# Tuning an antibody Fv against a bacterial antitoxin

The target was an antitoxin Xre/MbcA/ParS-like toxin-binding domain-containing protein from Cytophagales.

Target sequence: MLERSGLQKQVLASLMGLDPRTIDNYRKQGRNFGALEGELLLKLERLFDFGADTFEKMEAFKTWIYAPSFAFNNKKPLDFLNTSTGVDLVEQALLRIVHGYVV

Starting Fv, with heavy (HC) and light (LC) chains each numbered sequentially: VH: QVQLVQSGAEVKKPGASVKVSCKASGYIKHYNAVNWVRQATGQGLEWMGWIIPAYGLTGYAQKFQGRVTMTRNTSISTAYMELSSLRSEDTAVYYCARRIIRRFNVFLAYWGQGTTVTVSS VL: QSVLTQPPSVSAAPGQKVTISCSGSSSNIGSYGVSWYQQLPGTAPKLLIYDNNKRPSGIPDRFSGSKSGTSATLGITGLQTGDEADYYCGTLDGSQTKTIVFGGGTKLTVL

All structures and binding changes were computational predictions, not laboratory measurements.

## 1. HC Leu57Met and Arg103Asn

HC Leu57, in CDR-H2, rested on target Leu95. HC Arg103, in CDR-H3, formed a salt bridge with target Glu56 and backbone hydrogen bonds with Asp53 and Thr54. The mutant ranked higher and became the running best.

Methionine reached across target Gln92, Leu95 and Arg96, while asparagine kept the backbone bonds without the salt bridge. The broader packing may have helped, but neither mutation was tried alone.

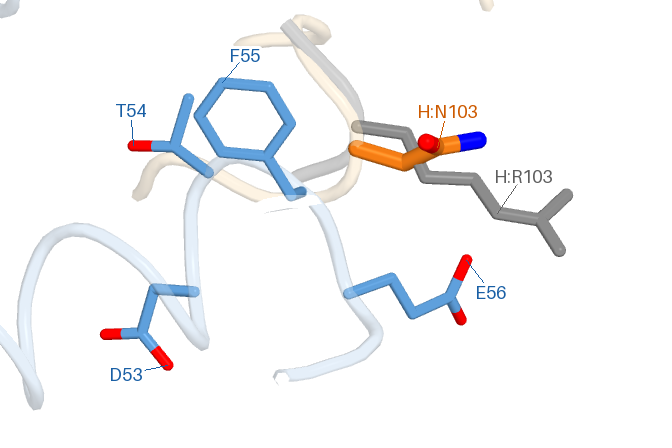
HC Arg103Asn (old side chain gray, new orange) beside target Asp53, Thr54 and Glu56 (blue). Dashes in these pictures mark polar contacts in a single prediction; a bond that most other predictions lack is treated as absent in the text.

## 2. HC His30Arg and Ala33Leu

In CDR-H1, HC His30 touched target Arg46 and hydrogen-bonded to Glu91, while HC Ala33 only grazed target His99. The modelled interface deteriorated sharply.

Arginine paired with target Glu91 but sat near the positive Arg46. Leucine pressed on target His99, which lost contact with HC Ile52. Repulsion, crowding or both could have been responsible.

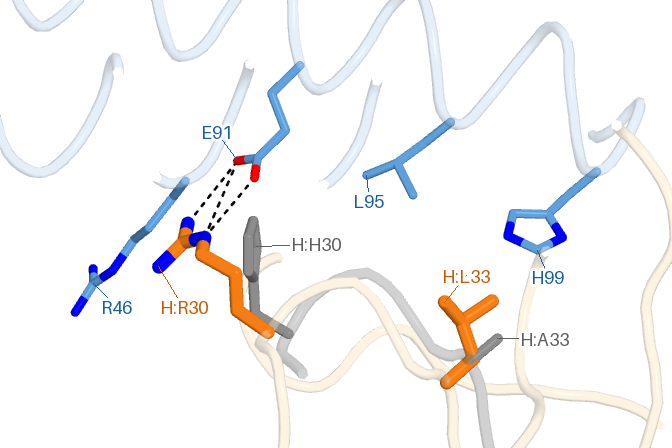
HC His30Arg and Ala33Leu with target Arg46, Glu91, Leu95 and His99.

## 3. HC Ile52Arg

HC Ile52, in CDR-H2, lay against target Leu95 and His99. This mutant ranked far lower. It could not be placed reliably on the target, so its contacts were unknown; plausibly, a long, charged side chain suited this partly nonpolar patch poorly.

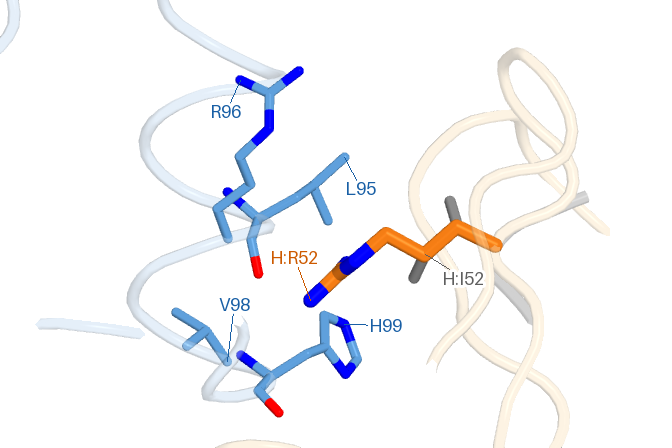
HC Ile52Arg, overlaid on the earlier design's pose, near target Leu95 and His99.

## 4. HC Arg99Glu

HC Arg99, in CDR-H3, touched and hydrogen-bonded to target His99. Reversing its charge was predicted to strengthen binding, and this mutant became the running best.

Glutamate kept both interactions. New salt bridges joined HC Arg102 to target Asp53 and LC Lys54 to target Glu56, although LC Asp51 also approached that glutamate. An acidic partner may have suited the histidine better, or let neighboring loops settle more favorably.

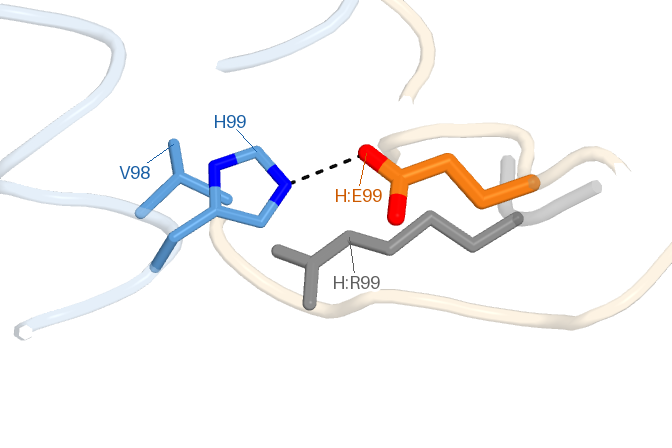
HC Arg99Glu beside target Val98 and His99.

## 5. HC Trp50Gln and Glu99Lys

HC Trp50, in CDR-H2, and HC Glu99 both contacted target His99. The double mutant was expected to be a weaker binder.

Both new residues hydrogen-bonded to that histidine, glutamine through its backbone, but the tryptophan packing and the LC Lys54 salt bridge disappeared. The result fitted a preference for negative charge at HC position 99, though losing the aromatic ring could also explain it.

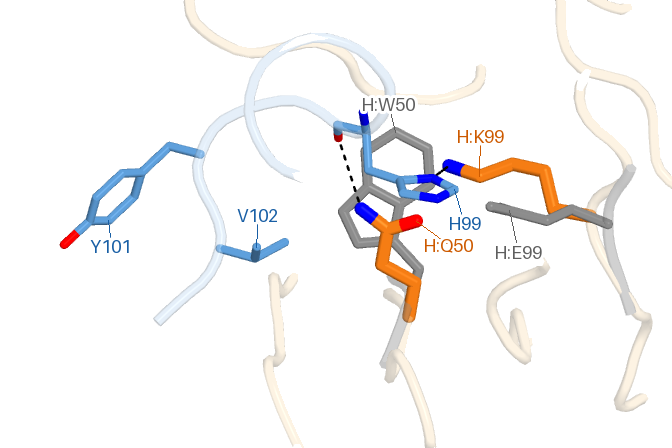
HC Trp50Gln and Glu99Lys with target His99, Tyr101 and Val102.

## 6. HC Phe104Thr

HC Phe104, in CDR-H3, nestled against target Thr54, Phe55 and Ile97 and made a backbone hydrogen bond with Thr54. The mutation was predicted to be strongly deleterious.

Threonine retained the backbone bond but packed only against target Ile97, and HC Tyr55 lost its hold on target Asp88. The small, polar side chain probably could not cover the surface the ring had occupied.

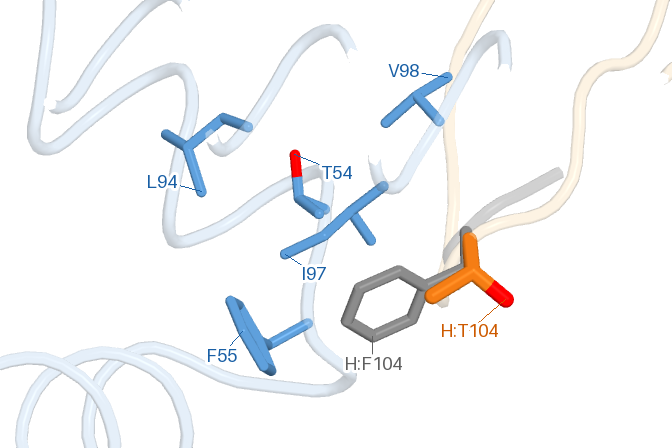
HC Phe104Thr among target Thr54, Phe55, Leu94, Ile97 and Val98.

## 7. HC Tyr31Arg

HC Tyr31, in CDR-H1, touched target Asp49 and Phe50 and hydrogen-bonded to Asp53. The change was predicted to be neutral and was not kept.

Arginine formed salt bridges with both aspartates and still touched target Phe50. The cost of stripping water from these charges, or packing lost at HC His30 and Met57, may have cancelled the gain.

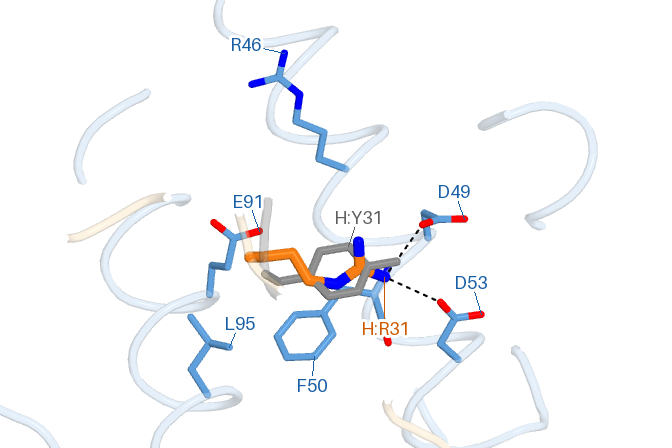
HC Tyr31Arg near target Asp49, Phe50 and Asp53.

## 8. HC Ile52Leu and Asn103Gln

HC Ile52 contacted target Leu95 and His99; HC Asn103 touched target Glu56 and paired its backbone with Asp53 and Thr54. Together, the mutations were predicted to weaken binding.

Leucine kept the same partners. Glutamine gained a hydrogen bond to target Glu56 but lost the backbone bond to Asp53. That may have been a poor trade, or leucine's different branching may have disturbed its neighbors.

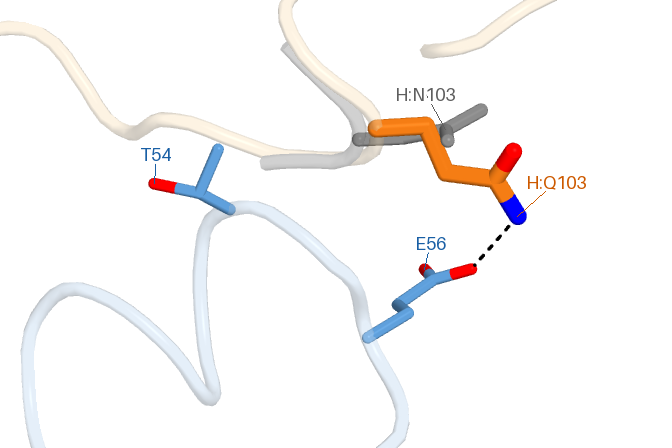
HC Asn103Gln beside target Thr54 and Glu56.

## 9. HC Ile52Tyr

Here an aromatic ring replaced the isoleucine that lay on target Leu95 and His99. The mutant ranked lower.

Tyrosine kept both contacts and added a hydrogen bond to the histidine, but HC Met57 lost target Leu95. The ring was perhaps too bulky for this spot.

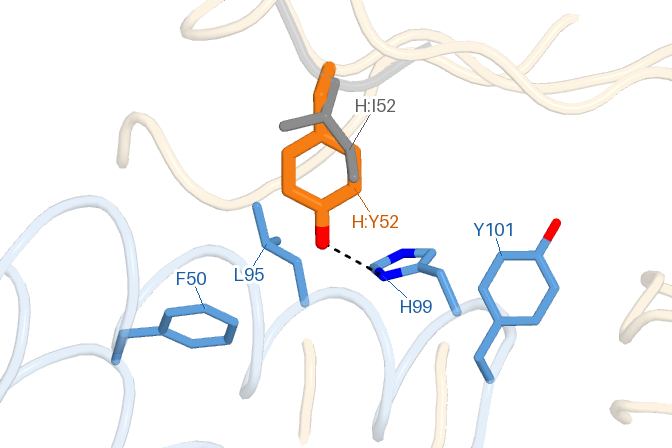
HC Ile52Tyr with target Phe50, Leu95, His99 and Tyr101.

## 10. HC Phe104Ile

The ring of HC Phe104, which covered target Thr54, Phe55 and Ile97, was exchanged for an aliphatic side chain. The modelled interface deteriorated.

Isoleucine kept only the backbone bond to target Thr54, and neighboring HC Asn103 lost its own bond to that residue. Hydrophobicity alone apparently could not replace the ring's size and shape.

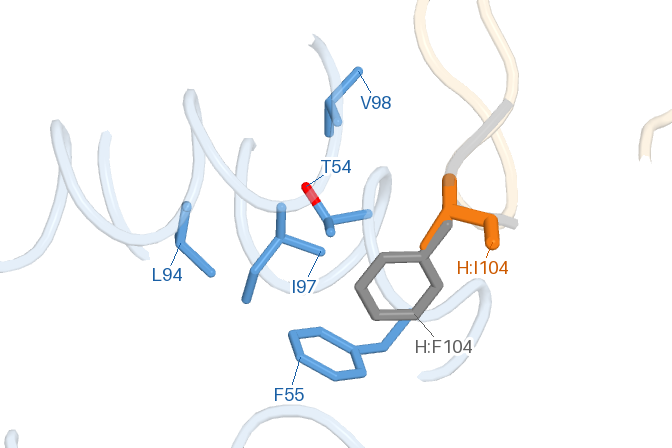
HC Phe104Ile near target Thr54, Phe55 and Ile97.

## 11. HC Ile52Leu and Ile101Thr

HC Ile101, in CDR-H3, sat against target Phe50, Thr54 and Val98, and HC Ile52 against target Leu95 and His99. The pair of mutations was predicted to be deleterious.

Leucine again preserved its contacts, whereas threonine no longer reached target Phe50. Lost nonpolar packing was a plausible cause, but Ile52Leu, shared with mutant 8, could have contributed.

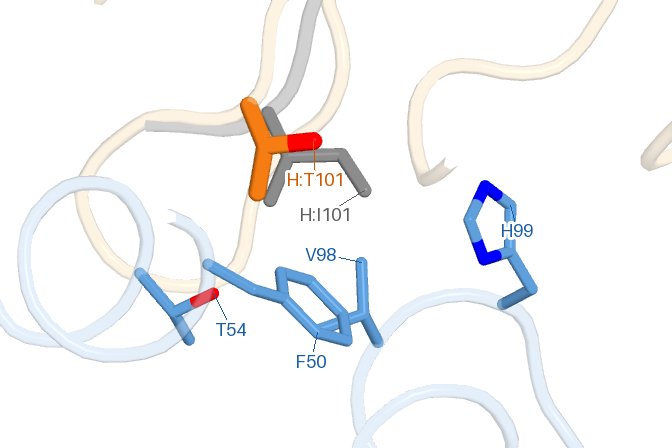
HC Ile101Thr with target Phe50, Thr54, Val98 and His99.

## 12. HC Met57Leu and Asn103Arg

These mutations restored two starting residues while retaining HC Glu99. HC Met57 had spanned target Gln92, Leu95 and Arg96, and HC Asn103 had contacted target Asp53, Thr54 and Glu56. The mutant was expected to be a much weaker binder.

Arginine regained its salt bridge with target Glu56, but leucine touched only target Val102, and HC Tyr55 lost target Asp88 and Gln92. As in mutant 1, CDR-H2 packing along this helix seemed worth more than the salt bridge.

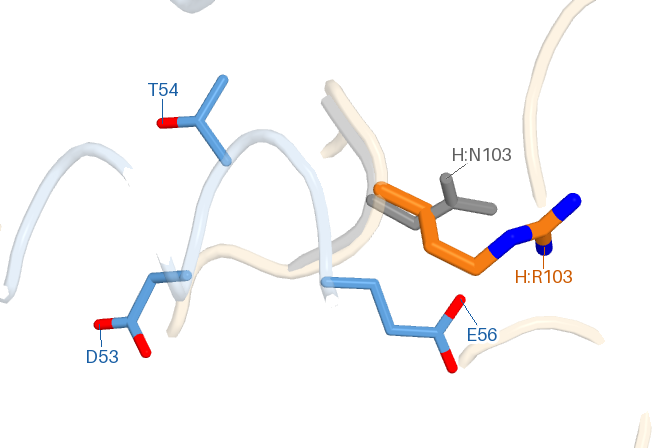
HC Asn103Arg beside target Asp53, Thr54 and Glu56.

## 13. HC Met57Phe

HC Met57, lying across target Gln92, Leu95 and Arg96, was now changed alone. The mutant ranked about the same, so methionine stayed.

Phenylalanine touched target Gln92 and Val102. One set of contacts apparently substituted for another, suggesting that methionine was not uniquely suitable.

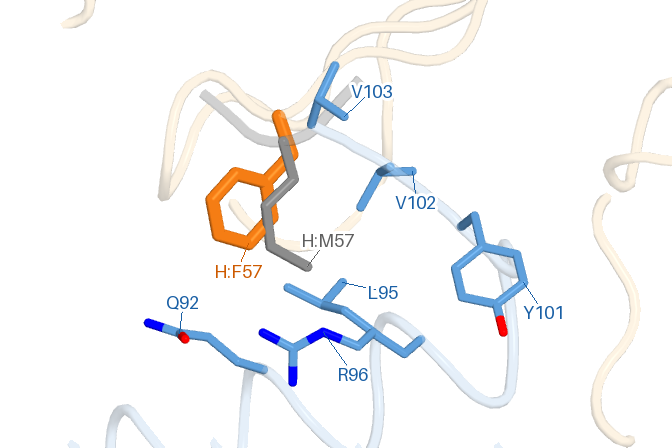
HC Met57Phe with target Gln92, Leu95, Arg96 and Val102.

## 14. HC His30Tyr and LC Gln96Glu

HC His30 contacted target Arg46 and Glu91; LC Gln96, in CDR-L3, had no consistent partner on the target. Predicted binding was essentially unchanged, and the running best stood.

Tyrosine kept only the contact with target Arg46, and the new glutamate found no lasting partner. The histidine's hydrogen bond to target Glu91 therefore appeared dispensable.

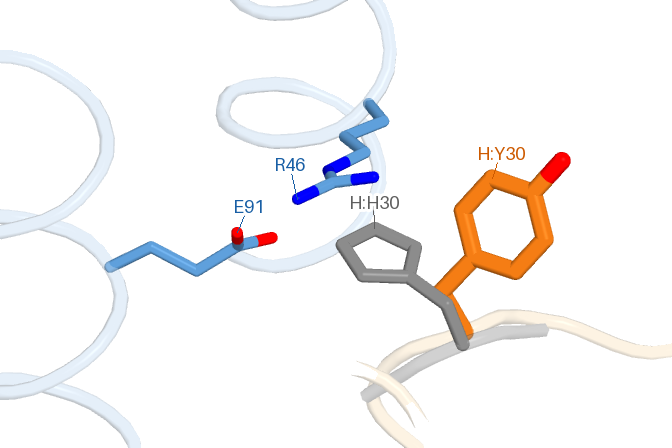
HC His30Tyr beside target Arg46 and Glu91.

## 15. HC Tyr31His and Phe104Gly

HC Tyr31 met target Asp49, Phe50 and Asp53, while HC Phe104 covered target Thr54, Phe55 and Ile97. This combination ranked lower.

Histidine reproduced the tyrosine's contacts, but glycine offered only backbone bonds, to target Asp53 and Thr54. Given mutants 6 and 10, the missing phenyl ring was the likelier cause.

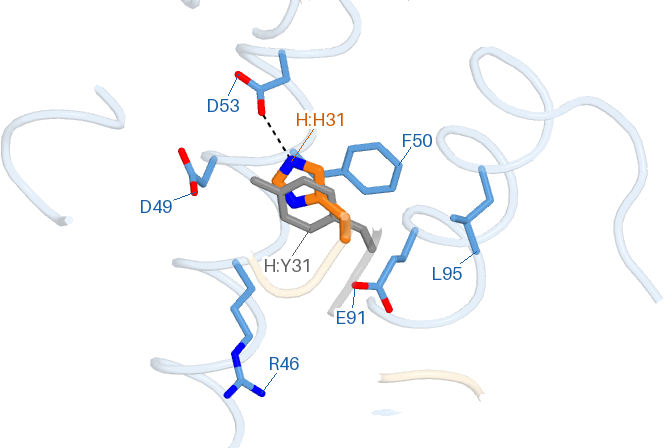
HC Tyr31His near target Asp49, Phe50 and Asp53.

## 16. HC Phe104Trp and LC Thr97Gln

HC Phe104 rested on target Thr54, Phe55 and Ile97, and LC Thr97, in CDR-L3, just brushed target Tyr101. The mutations were predicted to be jointly neutral and were not carried forward.

Tryptophan kept the ring's contacts and added target Leu94 and Val98, while glutamine settled against target Tyr101. A larger aromatic seemed tolerated, although more contacts did not bring a higher rank.

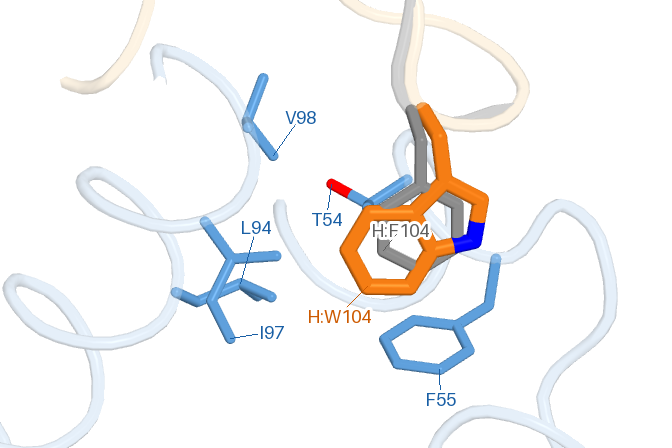
HC Phe104Trp among target Thr54, Phe55, Leu94, Ile97 and Val98.

## 17. HC Ile101Pro

HC Ile101 bridged two target helices, touching Phe50 and Thr54 on one and Val98 on the other. Proline was predicted to weaken binding greatly.

Only the contact with target Phe50 survived. Besides losing packing, proline may have distorted CDR-H3 by restricting its backbone.

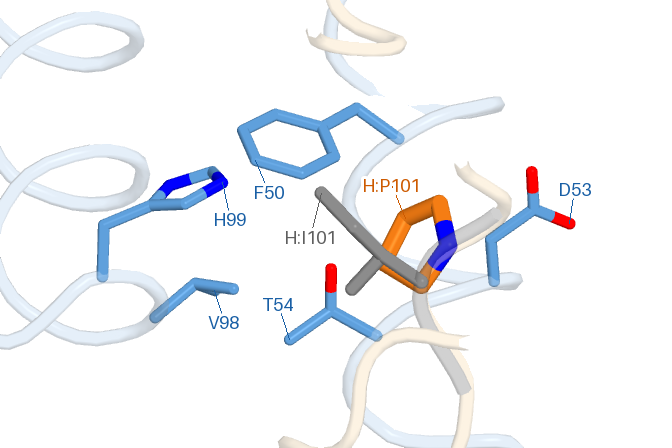
HC Ile101Pro with target Phe50, Thr54 and Val98.

## The final design

Mutant 4 was the overall best. It carried HC Leu57Met, Arg99Glu and Arg103Asn with an unchanged LC, ranked far higher than the starting Fv, and had a confidently predicted interface.

Final sequence: VH: QVQLVQSGAEVKKPGASVKVSCKASGYIKHYNAVNWVRQATGQGLEWMGWIIPAYGMTGYAQKFQGRVTMTRNTSISTAYMELSSLRSEDTAVYYCAREIIRNFNVFLAYWGQGTTVTVSS VL: QSVLTQPPSVSAAPGQKVTISCSGSSSNIGSYGVSWYQQLPGTAPKLLIYDNNKRPSGIPDRFSGSKSGTSATLGITGLQTGDEADYYCGTLDGSQTKTIVFGGGTKLTVL

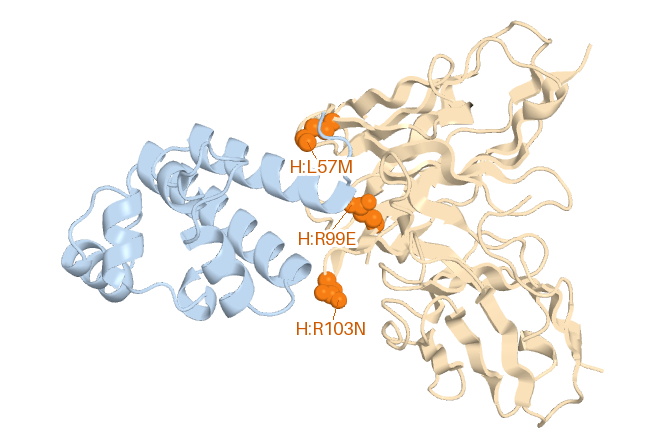
The final complex, with the target pale blue, the binder pale orange and side chains that differ from the start as orange spheres.

## What this target wants from a binder

The predictions favored close nonpolar packing from CDR-H3: an aromatic ring at HC 104 against target Thr54, Phe55 and Ile97, and isoleucine at HC 101 between target Phe50 and Val98. Around target His99, they preferred glutamate to arginine at HC 99, and isoleucine to tyrosine or arginine at HC 52. They also favored HC Met57, on the target's Gln92 to Arg96 stretch, together with HC Asn103, whose backbone paired with target Asp53 and Thr54. Phenylalanine served about equally at HC 57, as did arginine at HC 31.

HC Tyr55 on target Asp88 and Glu91, and LC Lys98 on the backbone of target Ile97 and Val98, added hydrogen bonds, though neither was mutated. The predictions argued against smaller, nonaromatic residues at HC 104, proline at HC 101, and the pairing of HC Arg30 with Leu33. They gave little reward for extra salt bridges or hydrogen bonds that came at the expense of packing.